# Mutating a minibinder against a flavin reductase-like protein

The target was a flavin reductase-like domain-containing protein from an unclassified Candidatus Pelagibacter, possibly a single domain of it: MKEHGIELSGVSLKNKFINCLSLFTTGITSIIYKKDSQYEGITVNSFAPVSLKPKIIMWCLDKTSKSKKNFLRKNVIYKIIFLSKKQKKISKKLASTNNTFNKLYLNNIVKESLGYLECKLYKTYNVGDHYLVLHKVKSFKILKGKEPLIFFKSNYF

The starting design was an 86-residue minibinder: SDEEVERFGEKLAELAARLRENPDDEEIQEEMREFAEELLEEAVKSGNSAILFLFVAAVQLLNAYAGIEAGVDQSPAFRRASSSSS

The predicted pose of the binder on its target:
Amino acid sequence: MKEHGIELSGVSLKNKFINCLSLFTTGITSIIYKKDSQYEGITVNSFAPVSLKPKIIMWCLDKTSKSKKNFLRKNVIYKIIFLSKKQKKISKKLASTNNTFNKLYLNNIVKESLGYLECKLYKTYNVGDHYLVLHKVKSFKILKGKEPLIFFKSNYF
Amino acid sequence: SDEEVERFGEKLAELAARLRENPDDEEIQEEMREFAEELLEEAVKSGNSAILFLFVAAVQLLNAYAGIEAGVDQSPAFRRASSSSS
């Protein structure tokens, strides 16, 4: 790899950064909330626990999301669902935009998952083309007998 | 800057490797926590989301290798950070 070619400048560096981040293996979570009689959700691999007392978690919200303002409301219950290996298609669907669905679809997502958190917005940080979002956890449920959906080198496993 | 992001990425990789090999070493855990704090402060200050994602990775790695109880909730800067920061 060349260190100082014009064709290797900002684009090449950006690709190197993405490649570096992709070396870290993550789980996959869907962030879902109710809007009127429907549900909206997105999928992220940036989820992390922050604090046990109080129960705080974080994730990153892409500002290009068409529903970004709806993920930043203080008095909304956000369901954070830990996706299982069976849920690769759900992860891909919710990674794209315009992802509304009904209660029956949500119930199926939950049923096949590893479990979930129910949270409220706590803090946000505005950072470039993303928000860092912190939630306080209000309740949680663990569903046994399932393997996690894994994200590694920009692929699902 | 792009050079700063790359330097931070290299430091993260080094600390992660050391932490993975010695997850109970409190000095390495503290180094990772201090680095995560630096990453968050710089991400907010600069508005650089590449640095934000290095911060996320640092937190995820610390939790994975050292456990949540050893994680970033011990960091004063993280507890002080607010949504009003630019």

The site combined strands, loops and a helical patch. Binder helix 3 lay against the target's hydrophobic strand residues Met58, Cys60, Val127 and Leu132, and reached target Phe17, Phe24 and Asp129. The following binder loop and helix 4 met target Pro49 through Leu52 and Tyr125, while helix 1 touched target Leu13 and Phe17.

All structures and binding effects here were computed, and experiments might show something different. Each trial mutated the best design so far, called the working design, and was compared with it.

Trial 1. Gln60Ile replaced a helix 3 glutamine that rested against target Phe24 and hydrogen-bonded to the backbone of target Asn45 and Phe47. The variant was predicted to bind worse and was set aside. It could not be placed reliably on the target. An isoleucine side chain cannot form hydrogen bonds, so it probably left those backbone groups without a partner.

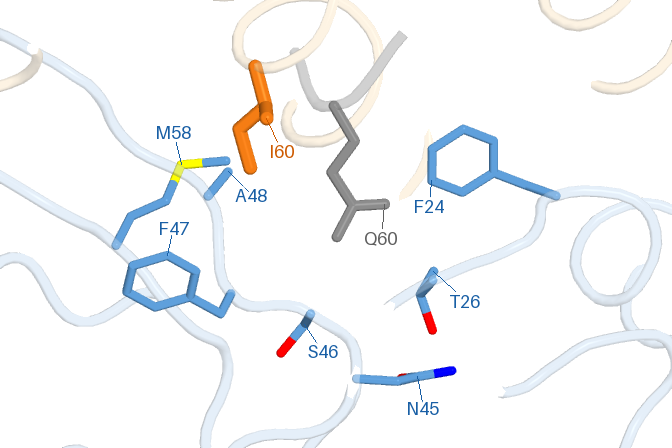
Gln60Ile, overlaid on the earlier pose near target Phe24, Asn45 and Phe47, with the old side chain gray, the new one orange and target residues blue. Dashes in these pictures mark polar contacts in a single prediction; a bond that most other predictions lack is treated as absent in the text.

Trial 2. Ser49His, Leu61Tyr and Ile68Leu came together. In helix 3, binder Ser49 had hydrogen-bonded to target Asp129 and Leu61 had touched target Phe24, while loop residue Ile68 had met target Pro49 and Leu52. Predicted binding was worse, and the starting design stayed. The variant's position was uncertain. Histidine or tyrosine may have been too bulky, but no single mutation could be blamed.

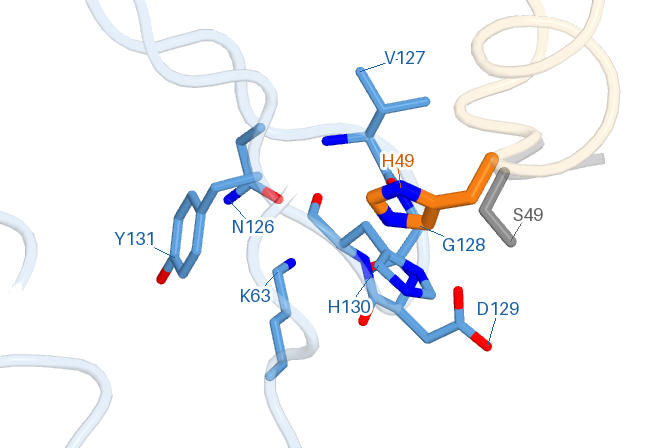
Ser49His, overlaid on the earlier pose beside target Gly128, Asp129 and His130.

Trial 3. Leu61Gln changed the leucine beside target Phe24, and Gly71Leu added a side chain at a loop position with no consistent target contact. The pair was predicted to bind better and entered the working design. Gln61 still lay against target Phe24, and Leu71 grazed target Val50. The binder shifted, bringing its Asn63 against target Pro49, while its Glu6 left target Leu13 and its Asp73 loosened from target Ser51. Leucine may have steadied the loop, or glutamine may have suited a partly exposed spot.

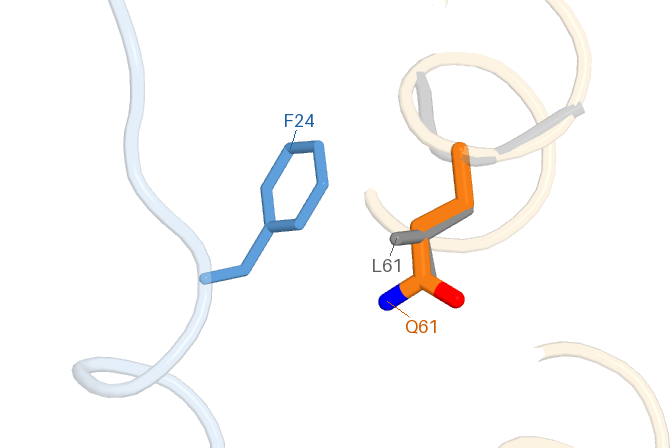
Leu61Gln next to target Phe24.

Trial 4. Leu52Gln, Phe53Ser and Phe55Leu altered helix 3. Binder Leu52 had contacted target Cys60, Val127 and Leu132; Phe53 had met target Leu8, Cys60 and His130; and Phe55 had covered target Met58 and Leu132. This variant was predicted to bind far worse and was dropped. No dependable pose emerged. Smaller or more polar side chains probably covered the hydrophobic strands poorly, although their separate effects were unknown.

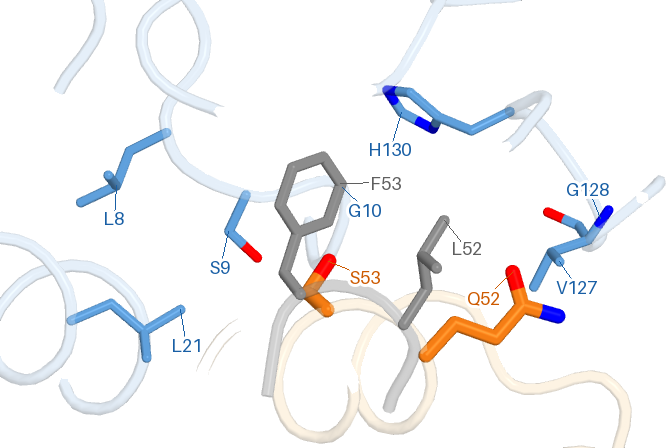
Phe53Ser and Leu52Gln, overlaid on the earlier pose near target Leu8, Val127 and His130.

Trial 5. Phe78Ser removed an aromatic ring from helix 4, where the residue had leaned on target Tyr125 and made a backbone hydrogen bond to it. Predicted binding was about the same, so the working design kept phenylalanine. Ser78 had no lasting target contact, and a shift in pose returned binder Glu6 to target Leu13. The ring therefore seemed dispensable in this design.

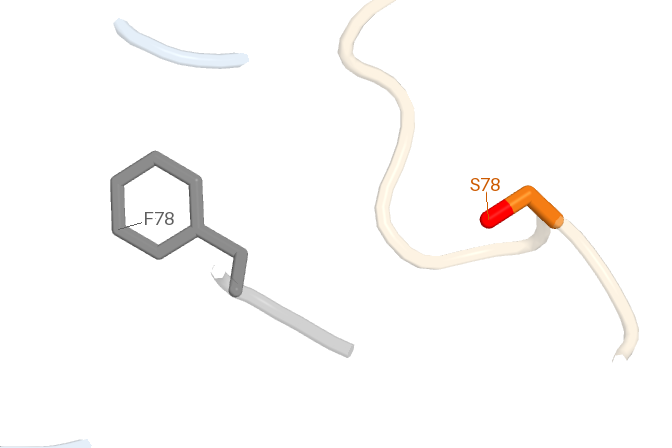
Phe78Ser, with the old binder overlaid on the new pose and no target residue near enough to draw.

Trial 6. Leu54Met changed a helix 3 residue lying against target Phe17, and Asp73Glu lengthened a loop residue that brushed target Ser51. The variant was predicted to bind about as well, and neither mutation was kept. Neither new side chain held a target contact, but binder Val72 reached target Leu52 and binder Phe78 reached target Met58. These gains may have offset the losses.

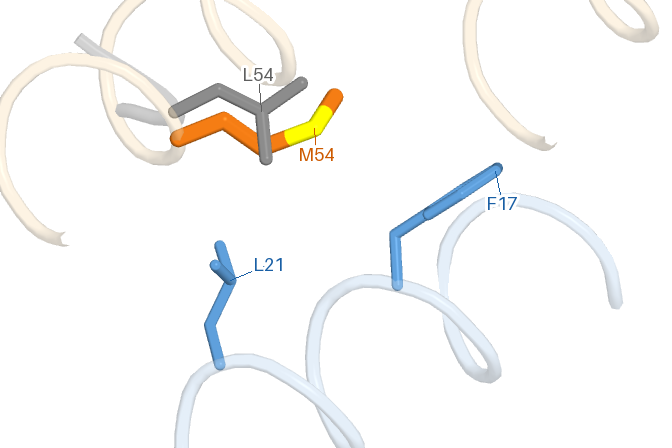
Leu54Met near target Phe17 and Leu21.

Trial 7. Ser75Leu replaced a helix 4 serine that had no regular contact with the target. The mutant was predicted to bind better and became the working design. Leu75 had no regular contact either, so the contacts did not explain the gain. Leucine favors helices more than serine does and might have stabilized helix 4.

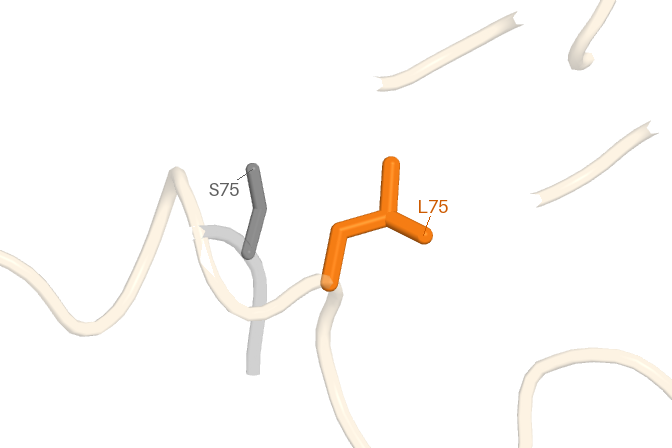
Ser75Leu, with the old binder overlaid on the new pose and no target residue within drawing range.

Trial 8. Phe55Tyr, Phe78Asn and Ser84Lys were combined. Binder Phe55 had touched target Met58 and Leu132. Phe78 by now sat against target Val50, Tyr125 and Leu134, with a backbone hydrogen bond to target Lys123, while Ser84 in the tail had no settled partner. The combination was predicted to bind worse and was discarded. Tyr55 retained only target Met58, and neither Asn78 nor Lys84 engaged the target consistently. Reduced hydrophobic packing was a plausible cause, though the neutral result for Phe78Ser cautioned against blaming position 78 alone.

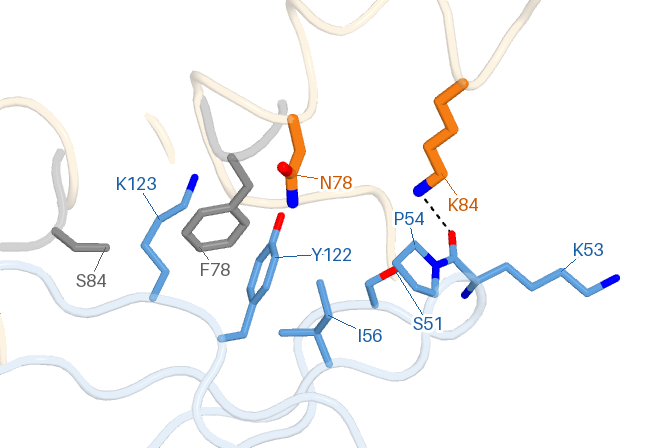
Phe78Asn and Ser84Lys, with the old binder overlaid on the new pose, near target Ser51, Pro54, Ile56 and Lys123.

Trial 9. Gly47Tyr changed the loop glycine before helix 3, whose backbone hydrogen-bonded to that of target Gly128. Leu52Val shortened the binder side chain resting on target Cys60, Val127 and Leu132. Predicted binding was far worse, and both were rejected. The new contacts could not be assigned with confidence. Valine has less reach than leucine and suits helices less well, and a large ring may also have crowded the loop.

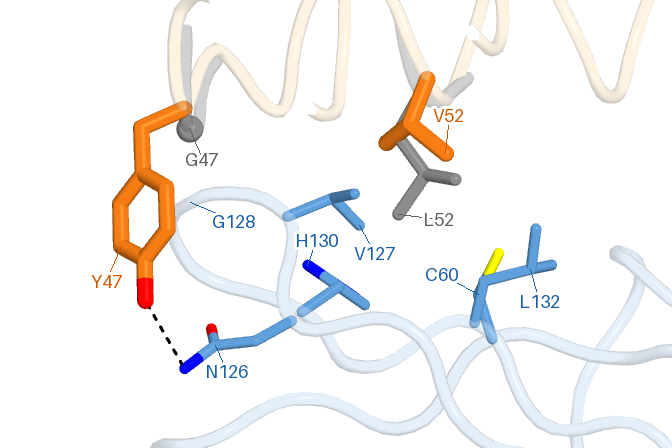
Leu52Val and Gly47Tyr near target Cys60, Val127, Gly128 and Leu132.

Trial 10. Gly47Asn alone replaced the same glycine opposite target Gly128. It left predicted binding essentially unchanged, and glycine stayed. Asn47 also hydrogen-bonded to the backbone of target Gly128. Asparagine can adopt turn conformations common for glycine, which may explain the tolerance.

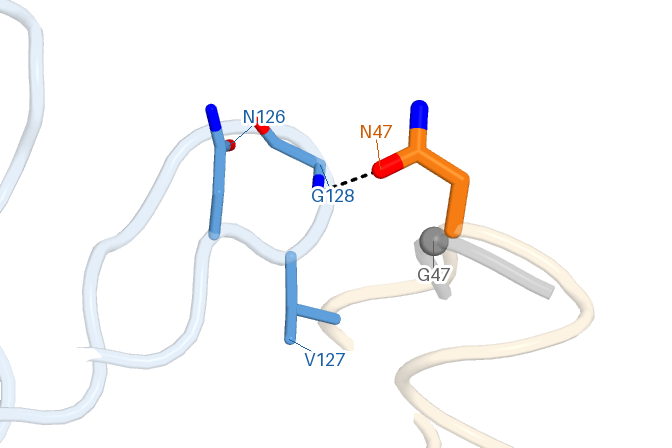
Gly47Asn beside target Asn126, Val127 and Gly128.

Trial 11. Val5Met altered a helix 1 residue that at this stage had no stable target contact, and Ser49His replaced the serine bonded to target Asp129. The pair was predicted to bind far worse and was not retained. Met5 found no stable partner, while His49 lay against target His130 without the bond to Asp129. Since Ser49His also featured in trial 2, losing the small hydroxyl donor was the likelier cause, though it was never tested alone.

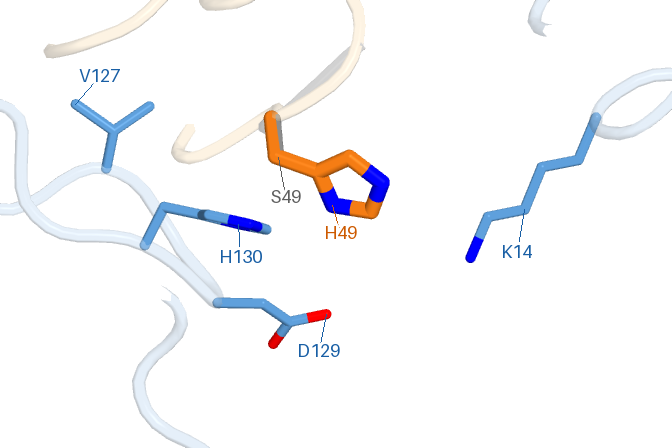
Ser49His near target Asp129 and His130.

Trial 12. Ala50Leu enlarged a helix 3 residue touching target Phe17, and Arg79Trp replaced a helix 4 arginine that just reached target Lys123. The variant was predicted to bind worse, leaving the working design as it was. Leu50 still met target Phe17. Trp79 settled on target Val50, Tyr125 and Leu134, while binder Phe78 lost Val50 and Leu134. Tryptophan apparently competed with its neighbor for one surface, and leucine may also have fitted less well than alanine.

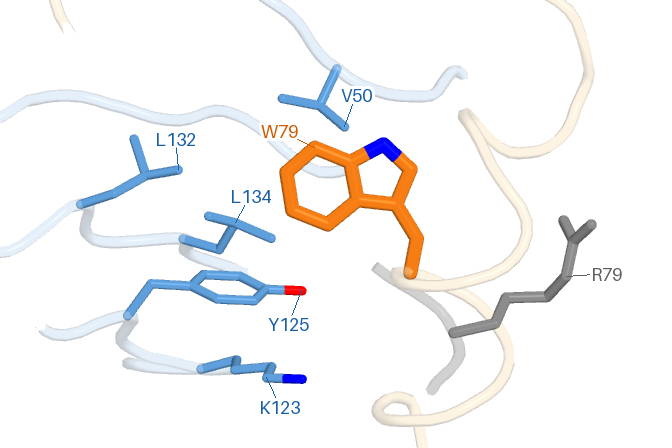
Arg79Trp among target Val50, Tyr125 and Leu134.

Trial 13. Ala43Asn changed a helix 2 residue in faint contact with target Val127, and Ser49Ala removed the hydroxyl that bonded to target Asp129. Far worse binding was predicted, and neither was carried forward. The pose was too uncertain to interpret. Alanine is small, so crowding at position 49 was unlikely. The missing hydrogen bond was again a suspect, although Asn43 could have contributed.

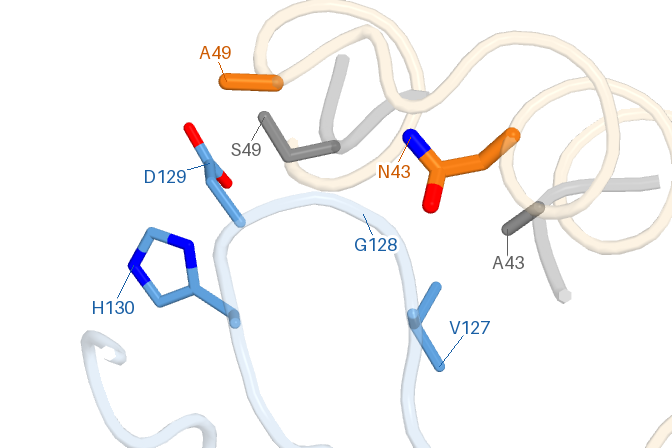
Ser49Ala and Ala43Asn near target Val127 and Asp129.

Trial 14. Asn63Ala trimmed a helix 3 residue that touched target Pro49 and hydrogen-bonded to its backbone. Phe78Leu replaced the ring on target Val50, Tyr125 and Leu134. Together they were predicted to bind worse and were dropped. Ala63 touched target Pro49 without the bond. Leu78 kept target Val50 and Leu134 but lost Tyr125 and the backbone bond to target Lys123, which binder Ser82 now touched and hydrogen-bonded to. Losses at either mutated position could have been responsible.

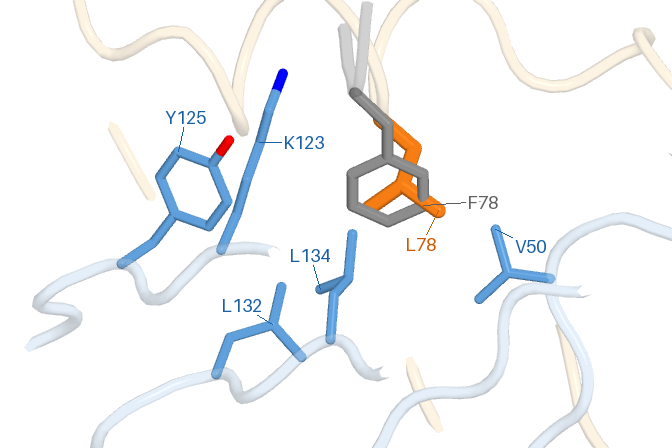
Phe78Leu near target Val50, Lys123, Tyr125 and Leu134.

Trial 15. Gln74Ile replaced a helix 4 glutamine lying on target Ile56, and Ser82Gly changed a tail residue that skimmed target Lys123 and Tyr125. The result was predicted to bind better and became the working design. Ile74 met target Val50, and Gly82 lightly touched target Tyr125. Binder Leu71 gained target Pro49, Leu75 gained target Pro54, and Phe78 gained a backbone hydrogen bond to target Tyr125. Meanwhile, binder Val44 lost target Tyr125, Val56 lost target Met58, and Asn63 lost its bond to target Pro49. Closer hydrophobic packing around target Val50 may have outweighed those losses, but neither mutation was isolated.

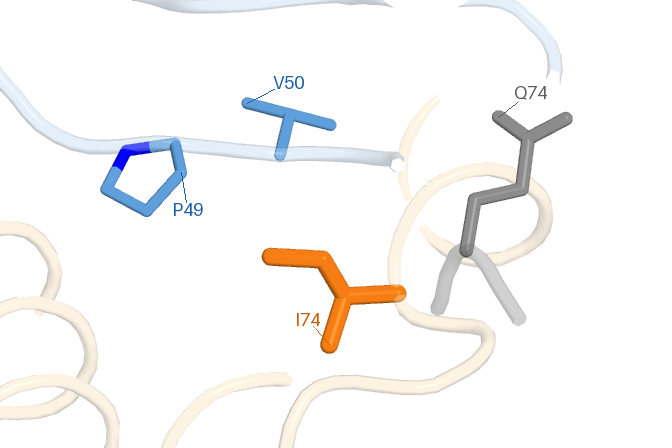
Gln74Ile, with the old binder overlaid on the new pose, beside target Pro49 and Val50.

Trial 16. Gly47Asn, Asn63Ala and Ile68Pro came together. Binder Gly47 had bonded to the backbone of target Gly128, Asn63 had rested on target Pro49, and Ile68 had contacted target Pro49 and Leu52. The variant was predicted to bind better, and all three were kept. Asn47 bonded to target Gly128, Ala63 still met target Pro49, and Pro68 retained target Leu52, while binder Leu71 gained target Val50. Proline may have stiffened the loop in a useful shape. Asn63Ala may also have cost less than in trial 14, because the hydrogen bond was already gone.

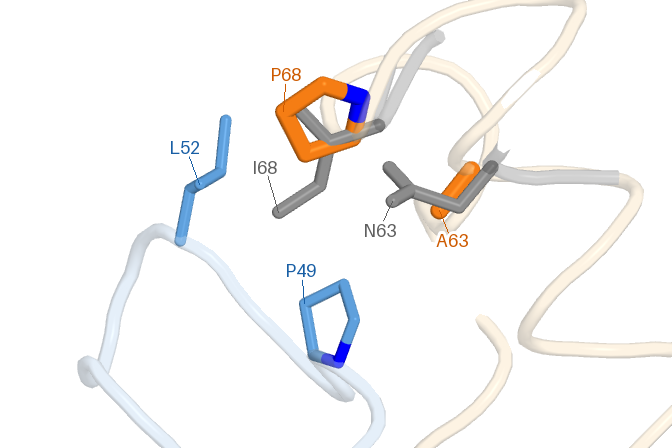
Ile68Pro and Asn63Ala beside target Pro49 and Leu52.

The design from trial 16 was the best overall: SDEEVERFGEKLAELAARLRENPDDEEIQEEMREFAEELLEEAVKSNNSAILFLFVAAVQQLAAYAGPEALVDILPAFRRAGSSSS

It carried Gly47Asn, Leu61Gln, Asn63Ala, Ile68Pro, Gly71Leu, Gln74Ile, Ser75Leu and Ser82Gly. It was predicted to bind far better than the starting design, and its interface was modelled with confidence.

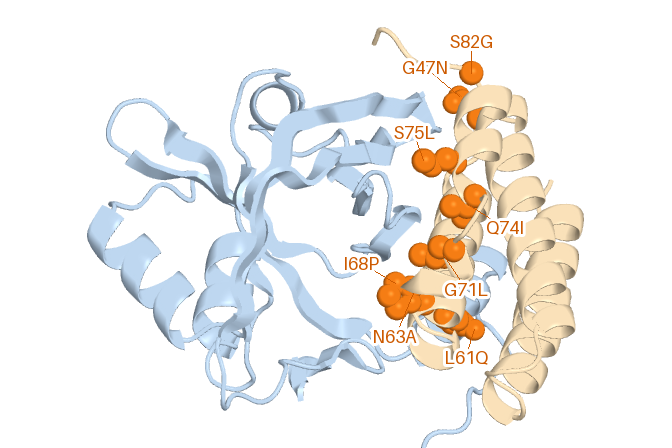
The whole final complex, with the target pale blue, the binder pale orange and side chains that differ from the start as orange spheres.

Against this target, the predictions favored a hydrophobic helix 3 face, with binder Leu52, Phe53 and Phe55 covering the patch around target Met58, Cys60 and Leu132. They also favored polar partners on either side of it: binder Gln60 for the backbone of target Asn45 and Phe47, and binder Ser49 for target Asp129. Of these positions, only 60 was tested alone.

Beyond helix 3, the favored design had aliphatic side chains at binder positions 71, 74 and 75 around target Val50, and proline at 68 against target Leu52. Only Ser75Leu was shown to help predicted binding by itself. Binder Phe78 covered target Tyr125 and Leu134, although serine had been tolerated there earlier, and position 47 accepted glycine or asparagine. The predictions disfavored isoleucine at 60, along with combinations that replaced Ser49, made the hydrophobic face smaller or more polar, or added bulk at 50 and 79.